Nanobody design against a RelE/ParE family toxin

The target was a type II toxin-antitoxin system RelE/ParE family toxin from the Terrabacteria group.

Target sequence: MSAWRIKVSHEATSALRRLDRNTQERMKKAIDRLGLDPSPGPGKDIRPVHGVEGLLRLRVGDWRILFTLNKLDREVFILAVRPRGQAYRNT

Starting nanobody, numbered sequentially along the chain: QVQLVESGGGLVQAGGTLKLSCAASGSISSFFLMAWYRQAPGKQRELVASIWIPGRTSYADSVKGRFTISKDNAENTLYLRMNSLKPEDTAVYYCKAARFSGDEIAAYWGQGTQVTVSS

In silico complex, binder last:
């Protein structure tokens, strides 16, 4: 089983750079683990985002990594890194 | 607040082509996702095609190779070009868009446009 390619949006890159070094290291480890297996499973706090089909979230401490998958290209796209408390609104 | 209005639906014979448009009342460059869904009578609404920032597209297996999603940021419009239409493509087609609003995700839906494909 080959690793998934990781791509990171400009927004997510900027958010990661603003974190302290210890948090950046935890986030890097979490993102690398996504590249090995981005599917939900034991010890991985990965859940679908309610109301946005195809969007997944990974909890890392007080942060959430929002990402999508492209199965054809075996690619994980990191869309955003945001604090806990994200809510879905259907307008 | 953003309104989405679909157009371009209608009646077409099998094998035909239609192009749907979804006009937004504001800038679409702020959405990380725009998508087309469809709902046939008696069925649940299903995802047809999506476009994610910065331009990555995805399609339901049933429409791959036949449908093309695209958008025009200058005209604030999402498109769905549908080729080789089949009777099973008959449905109401809906436009959806999602963006961040503060710490929340805001989603918007259009009213739908009817596509009917006859034998």
């Amino acid at each position: 089983m080959s690793a998934w390619r990781i791509k990171v949006s400009h927004e997510a890159t900027s958010a990661l750079r603003r974190l302290d070094r210890n948090t950046q290291e935890r986030m890097k480890k979490a993102i690398d683990r996504l590249g090995l297996d981005p599917s939900p499973g034991p010890g991985k706090d990965i859940r679908p985002v309610h109301g946005v089909e195809g969007l997944l979230r990974l909890r890392v401490g007080d942060w959430r990594i929002l990402f999508t998958l492209n199965k054809l290209d075996r690619e994980v796209f990191i869309l955003a890194v945001r604090p806990r408390g994200q809510a879905y609104r259907n307008t | 607040q953003v309104q989405l209005v679909e157009s371009g639906g209608g009646l077409v014979q099998a094998g035909g082509t239609l192009k749907l448009s979804c006009a937004a009342s504001g800038s679409i460059s702020s959405f990380f996702l725009m998508a087309w869904y469809r709902q046939a009578p008696g069925k649940q609404r299903e995802l047809v095609a999506s476009i994610w920032i910065p331009g990555r597209t995805s399609y339901a297996d049933s429409v791959k190779g036949r449908f093309t999603i695209s958008k025009d940021n200058a005209e604030n419009t999402l498109y769905l070009r549908m080729n080789s239409l089949k009777p099973e493509d008959t449905a109401v087609y809906y436009c959806k868009a999602a963006r961040f609003s503060g710490d929340e995700i805001a989603a918007y839906w259009g009213q739908g446009t009817q596509v009917t494909v006859s034998s």

All structures and effects on binding described here were computed, and none was measured.

Mutant 1. Swapping the nanobody's tyrosine 108 to isoleucine, in CDR3, was predicted to diminish binding. Tyr108 had rested against Thr91, the target's last residue, whereas isoleucine found no lasting contact. Nearby, the nanobody's Glu104 and Ile105 lost their salt bridge and backbone hydrogen bonding to target Arg89, so the ring may have helped hold CDR3 along the target's C-terminal strand. The starting design remained the parent sequence, the best so far and the basis for the next swap.

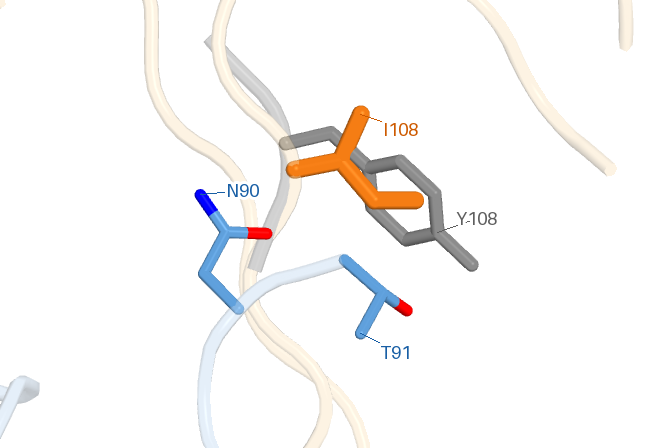
Tyrosine 108 to isoleucine near target Asn90 and Thr91, with the old side chain in gray, the new one in orange and target residues in blue. Each close-up shows one of several predicted models, with close polar atoms joined by dashes; the discussion ignores those that don't recur across predictions.

Mutant 2. Changing aspartate 103 to glycine in CDR3 gave a predicted loss and was not kept. Both residues only grazed the target around Arg82, Gln86 and Ala87. However, the nanobody's Ile105 lost its backbone bond to target Arg89, and its Glu104 and Ala107 stopped packing against target Ala87 and Tyr88. Glycine's flexibility may have loosened the loop.

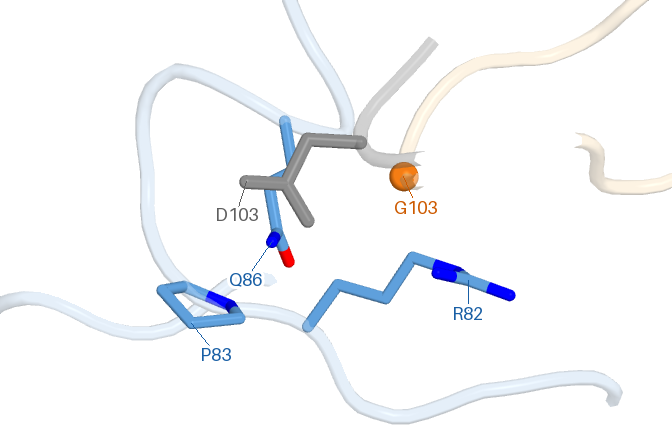
Aspartate 103 to glycine, with target Arg82, Pro83 and Gln86.

Mutant 3. Four swaps, phenylalanine 31 to leucine and leucine 33 to glycine in CDR1 with proline 54 to asparagine and arginine 56 to tyrosine in CDR2, were together computed to be unfavorable. Position 31 had no stable contact either way, and position 33 lost a faint one with target Val52. Asn54 still lay against target Phe77, while Tyr56 traded a salt bridge to target Glu75 for packing on Asn70 and Phe77. The nanobody's Phe32 and Ile53 also lost contact with target Leu79. No single swap could be blamed, and all were dropped.

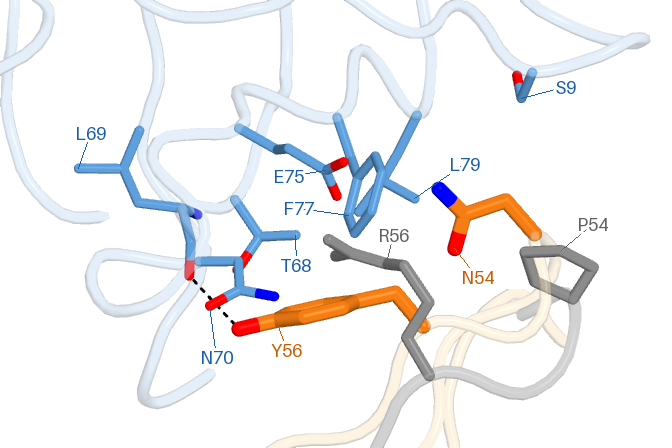
Arginine 56 to tyrosine and proline 54 to asparagine, with target residues including Asn70, Glu75, Phe77 and Leu79.

Mutant 4. A large predicted loss followed the swap of isoleucine 105 to tyrosine in CDR3. Ile105 had packed against target Tyr88 while its backbone paired with target Ala87 and Arg89. The mutant could not be placed reliably on the target and was discarded. A bulky ring may not fit where the two backbones run so close together.

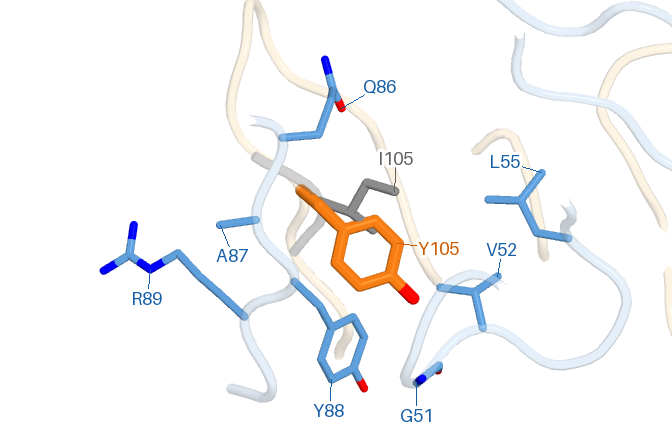
Isoleucine 105 to tyrosine, overlaid on the parent's pose, with target residues including Val52, Ala87, Tyr88 and Arg89.

Mutant 5. Pairing proline 54 to leucine with phenylalanine 100 to leucine was predicted to diminish binding sharply. In the parent sequence, Pro54 met target Phe77, and Phe100 of CDR3 covered target Leu66, Ala80 and Arg82. With both replaced, no trustworthy binding arrangement emerged. Leucine offers less flat surface than phenylalanine and lacks proline's backbone restraint, so either swap could have contributed. Neither was kept.

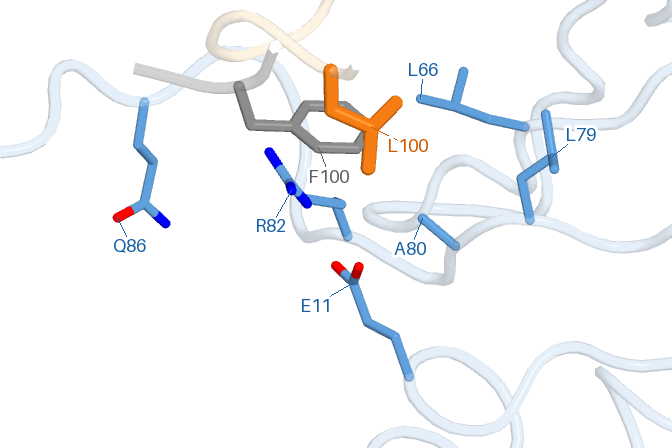
Phenylalanine 100 to leucine, with target residues including Leu66, Ala80 and Arg82.

Mutant 6. Proline 54 to isoleucine, combined with tyrosine 108 to arginine, was computed to be unfavorable and was set aside. Ile54 preserved the packing on target Phe77, but Arg108 lost hold of target Thr91. The nanobody's Phe32, Arg56 and Phe100 gained contacts, while Ile53 left target Leu79 and Ile105 again lost its backbone bond to target Arg89. The resemblance to mutant 1 suggested a role for position 108, although the pair was not separated.

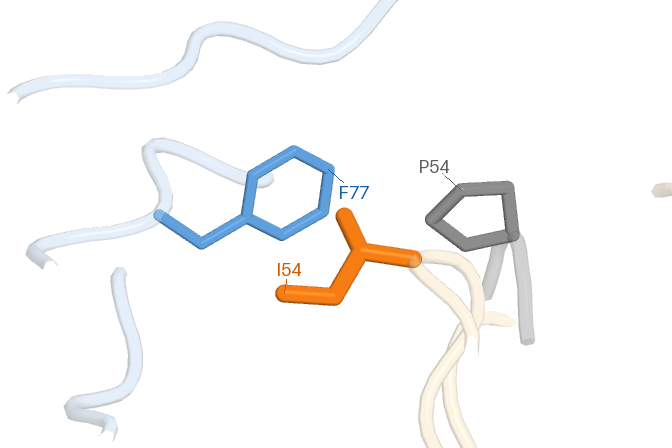
Proline 54 to isoleucine, with target Phe77.

Mutant 7. On its own, phenylalanine 32 to asparagine in CDR1 produced a large predicted loss. Phe32 had sat on the hydrophobic side chains of target Leu55 and Leu79, and the mutant had no dependable pose. A small polar amide is probably a poor cover for two leucines. Phe32 stayed.

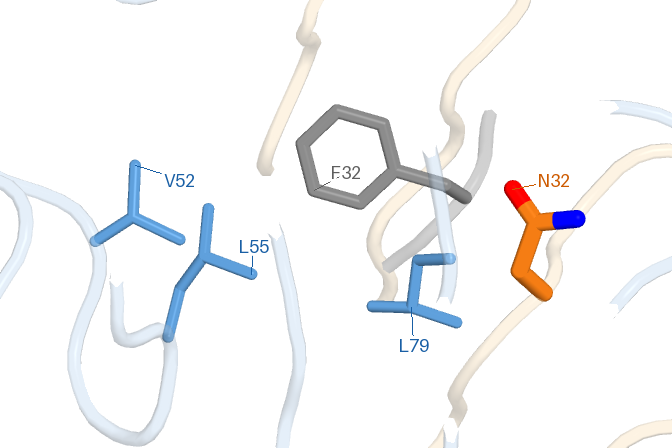
Phenylalanine 32 to asparagine, with target Val52, Leu55 and Leu79.

Mutant 8. The CDR2 swaps tryptophan 52 to alanine and isoleucine 53 to tyrosine were computed to be strongly unfavorable. Trp52 had spanned target Gly54, Leu55 and Thr68, with Ile53 against target Leu79. The mutant's position on the target was uncertain. Alanine would leave most of the tryptophan's space empty, and tyrosine might crowd the neighboring site, but their effects could not be told apart. Both were dropped.

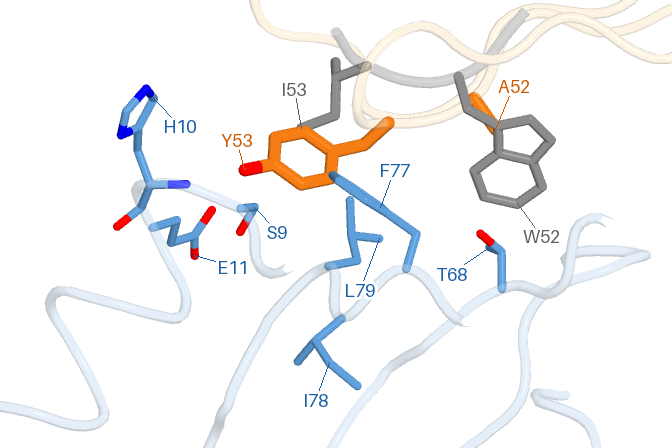
Tryptophan 52 to alanine and isoleucine 53 to tyrosine, overlaid on the parent's pose, with target residues including Thr68, Phe77 and Leu79.

Mutant 9. Tryptophan 52 to proline alone was also predicted to diminish binding greatly, and was not kept. No reliable pose took the place of the indole's packing across target Gly54, Leu55 and Thr68. Proline may distort the backbone, but the simplest reading of this mutant and mutant 8 was that the site needs a broad side chain.

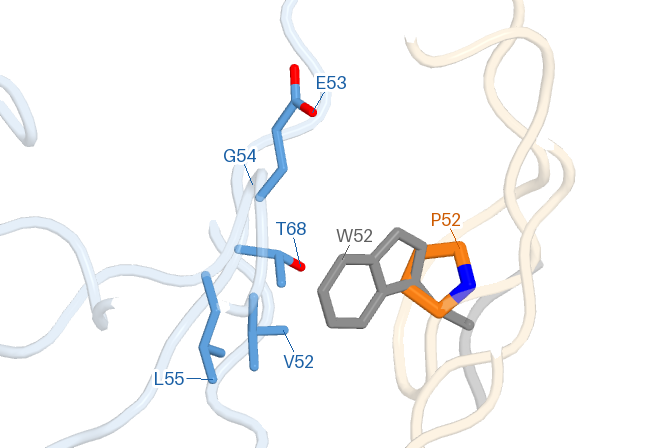
Tryptophan 52 to proline, overlaid on the parent's pose, with target residues including Gly54, Leu55 and Thr68.

Mutant 10. With aspartate 103 to tyrosine, predicted binding was essentially unchanged, and so the parent sequence stood. The ring settled against target Pro83, which aspartate had only brushed, and the nanobody's Phe32 and Arg56 picked up target Val52 and Asn70, respectively. CDR3 meanwhile lost the same contacts with target Ala87, Tyr88 and Arg89 as in mutant 2. The gains may have offset those losses.

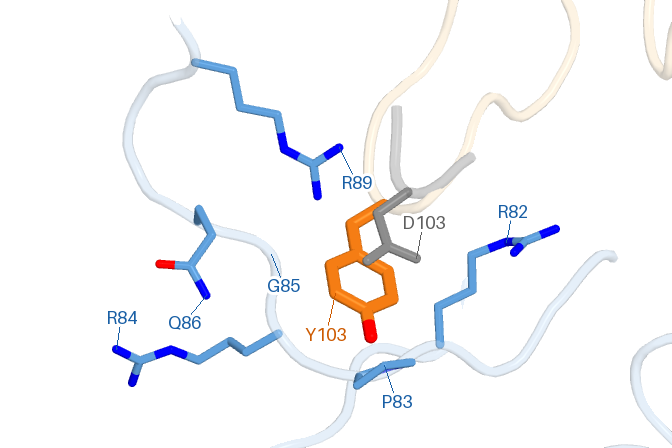
Aspartate 103 to tyrosine, with target residues including Arg82, Pro83 and Gln86.

Mutant 11. Aspartate 103 to asparagine was predicted to boost binding and became the parent sequence. Asn103 still touched the target only lightly, around Pro83, Gln86 and Ala87. In CDR2, Ile53 gained packing on target Phe77, and Arg56 exchanged its salt bridge to target Glu75 for contact with Asn70. The contacts did not clearly explain the gain. Removing the charge was not enough, since glycine and tyrosine did that too, but asparagine, close to aspartate in shape, spared the CDR3 contacts that those two lost.

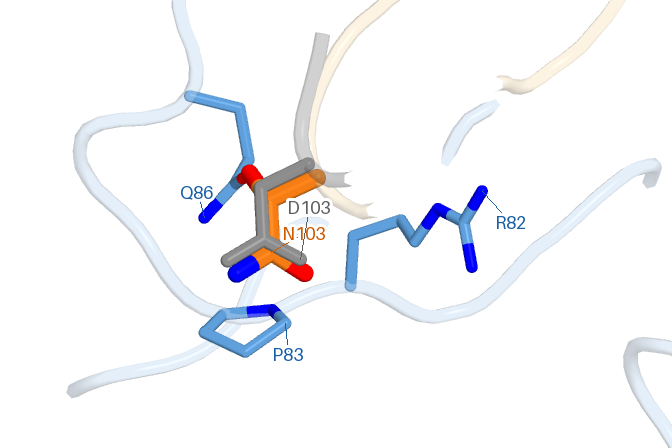
Aspartate 103 to asparagine, with target Arg82, Pro83 and Gln86.

Mutant 12. Proline 54 to asparagine with arginine 56 to methionine brought a predicted gain, and both joined the parent sequence. Asn54 maintained the contact with target Phe77. Where Arg56 had packed only on target Asn70, Met56 also reached Leu69, although the nanobody's Ile53 lost target Leu79. A flexible, uncharged chain may suit this strand better than an arginine with no salt bridge. Asn54 had also appeared in the unfavorable mutant 3, so its own contribution remained unclear.

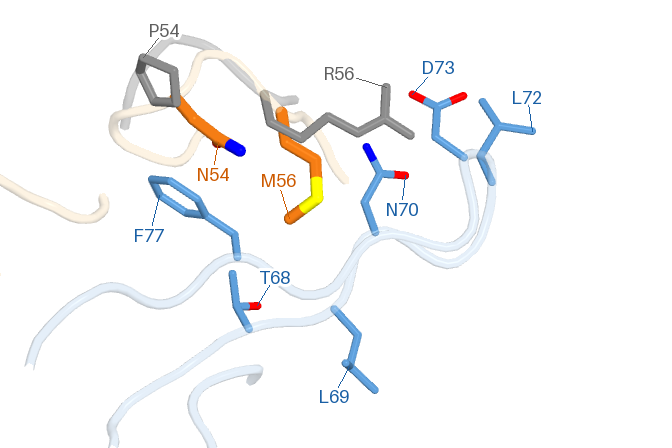
Arginine 56 to methionine and proline 54 to asparagine, with target residues including Leu69, Asn70 and Phe77.

Mutant 13. Leucine 33 to methionine, phenylalanine 100 to leucine, asparagine 103 to tyrosine and tyrosine 108 to phenylalanine added up to a predicted loss. Leu100 kept target Arg82 but no longer reached Leu66 or Ala80. Tyr103 packed on target Pro83, Met33 only skimmed target Val52, and Phe108 lost the parent's faint contact with target Thr91. Reduced coverage at position 100 was a plausible cause, consistent with mutant 5, but it was not isolated. None was carried forward.

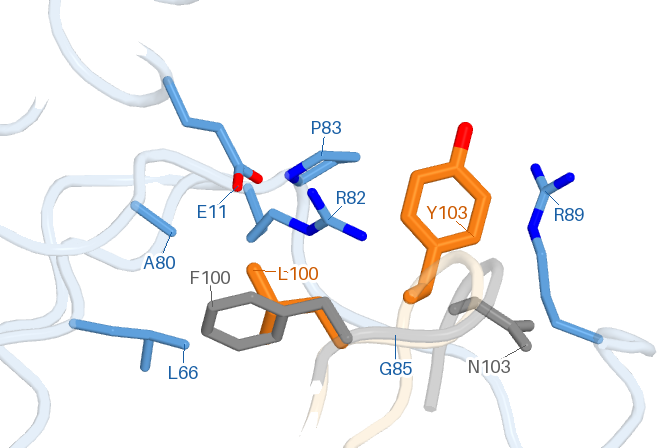
Asparagine 103 to tyrosine and phenylalanine 100 to leucine, with target residues including Leu66, Ala80, Arg82 and Pro83.

Mutant 14. The set of phenylalanine 32 to tyrosine, leucine 33 to methionine, isoleucine 105 to threonine and alanine 107 to tyrosine was computed to be highly unfavorable and was discarded. Tyr32 held target Leu55 and Leu79 but lost Val52, and Met33 remained marginal. Ile105 had packed on target Val52 and Tyr88, whereas the smaller, more polar Thr105 made only glancing contacts. Tyr107 lay on target Gly51 and Val52, while alanine had lightly touched Asn90 and Thr91. Disrupted hydrophobic packing around target Val52 may have contributed.

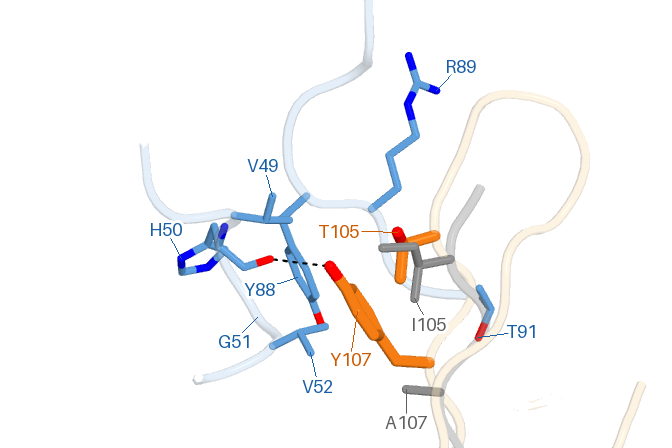
Isoleucine 105 to threonine and alanine 107 to tyrosine, with target residues including Gly51, Val52, Tyr88 and Thr91.

Mutant 15. Shortening glutamate 104 to aspartate made no appreciable difference to predicted binding, and the parent sequence was retained. Glu104 had packed on target Arg89 in this parent. Asp104 kept that packing, formed a salt bridge with the arginine and also met target Ala87. Either acid seemed acceptable here, and the added contacts did not amount to an advantage.

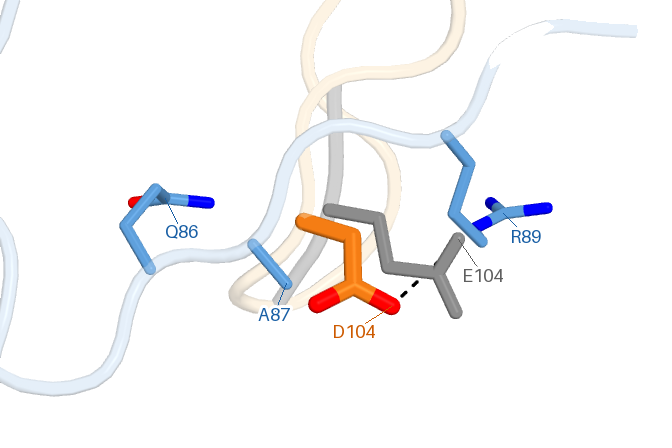
Glutamate 104 to aspartate, with target Gln86, Ala87 and Arg89.

Mutant 16. Serine 58 to threonine, serine 101 to glutamate, glutamate 104 to aspartate and alanine 107 to valine were jointly predicted to boost binding, and all were kept. Position 58 in CDR2 had no persistent contact before or after. Ser101 had none either, but Glu101 formed a salt bridge with target Arg89. Asp104 did likewise and hydrogen-bonded to the backbone of target Ala87. Val107 paired its backbone with target Arg89 and Thr91, where the parent's alanine had made little contact, perhaps because valine favors an extended strand. Since Asp104 alone had been neutral, the gain probably required one or more of the other swaps.

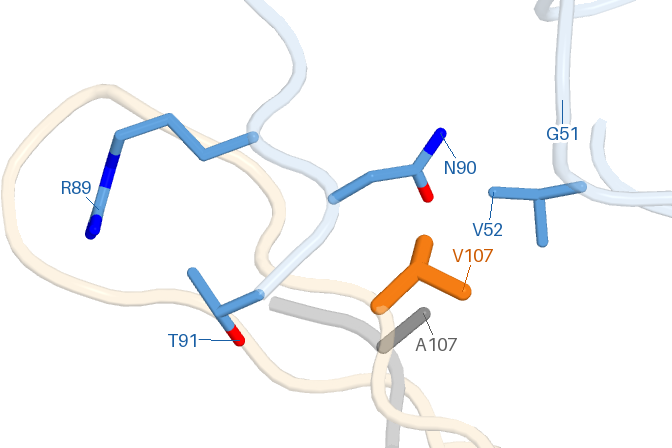
Alanine 107 to valine, with target residues including Arg89, Asn90 and Thr91.

Mutant 16 was the best design overall, with a confidently modelled interface and a large predicted gain over the start. It carried Asn54, Met56, Thr58, Glu101, Asn103, Asp104 and Val107.

Final sequence: QVQLVESGGGLVQAGGTLKLSCAASGSISSFFLMAWYRQAPGKQRELVASIWINGMTTYADSVKGRFTISKDNAENTLYLRMNSLKPEDTAVYYCKAARFEGNDIAVYWGQGTQVTVSS

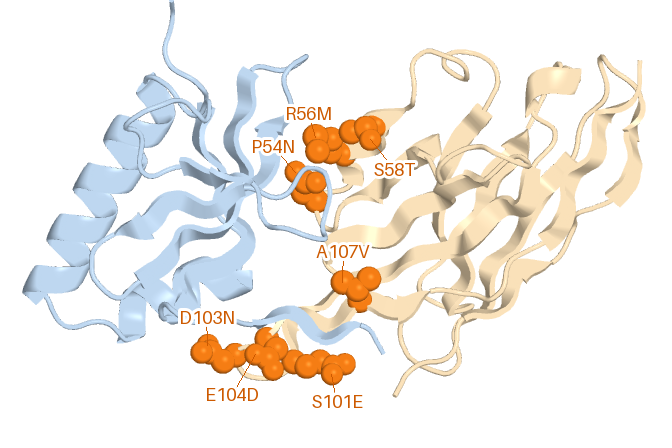
The final complex, with the target in pale blue, the nanobody in pale orange and the side chains that differ from the start as orange spheres.

For this target, the predictions favored hydrophobic cover from the nanobody's Phe32 and Trp52 over target Leu55 and Leu79, and from Phe100 over target Leu66, Ala80 and Arg82. They also favored CDR3 running along the target's C-terminal strand, with Ile105 packed on target Tyr88, the backbones of Ile105 and Val107 paired with the target's, and Tyr108 against target Thr91. Acidic side chains at nanobody positions 101 and 104 complemented target Arg89, and asparagine did best of the residues tried at 103. In CDR2, Asn54 and Met56 were favored as a pair beside target Phe77, Leu69 and Asn70, while the salt bridge to target Glu75 was dispensable. Contacts from the nanobody's Tyr37 and Leu47 to target Glu53, and from Lys96 to the backbone of target Gly51, were present in both the starting and final designs but were not tested.

The predictions argued against small replacements at nanobody positions 32 and 52, glycine at 103, tyrosine at 105 and isoleucine at 108. Leucine at 100 and threonine at 105 were also suspect, although they appeared only alongside other swaps.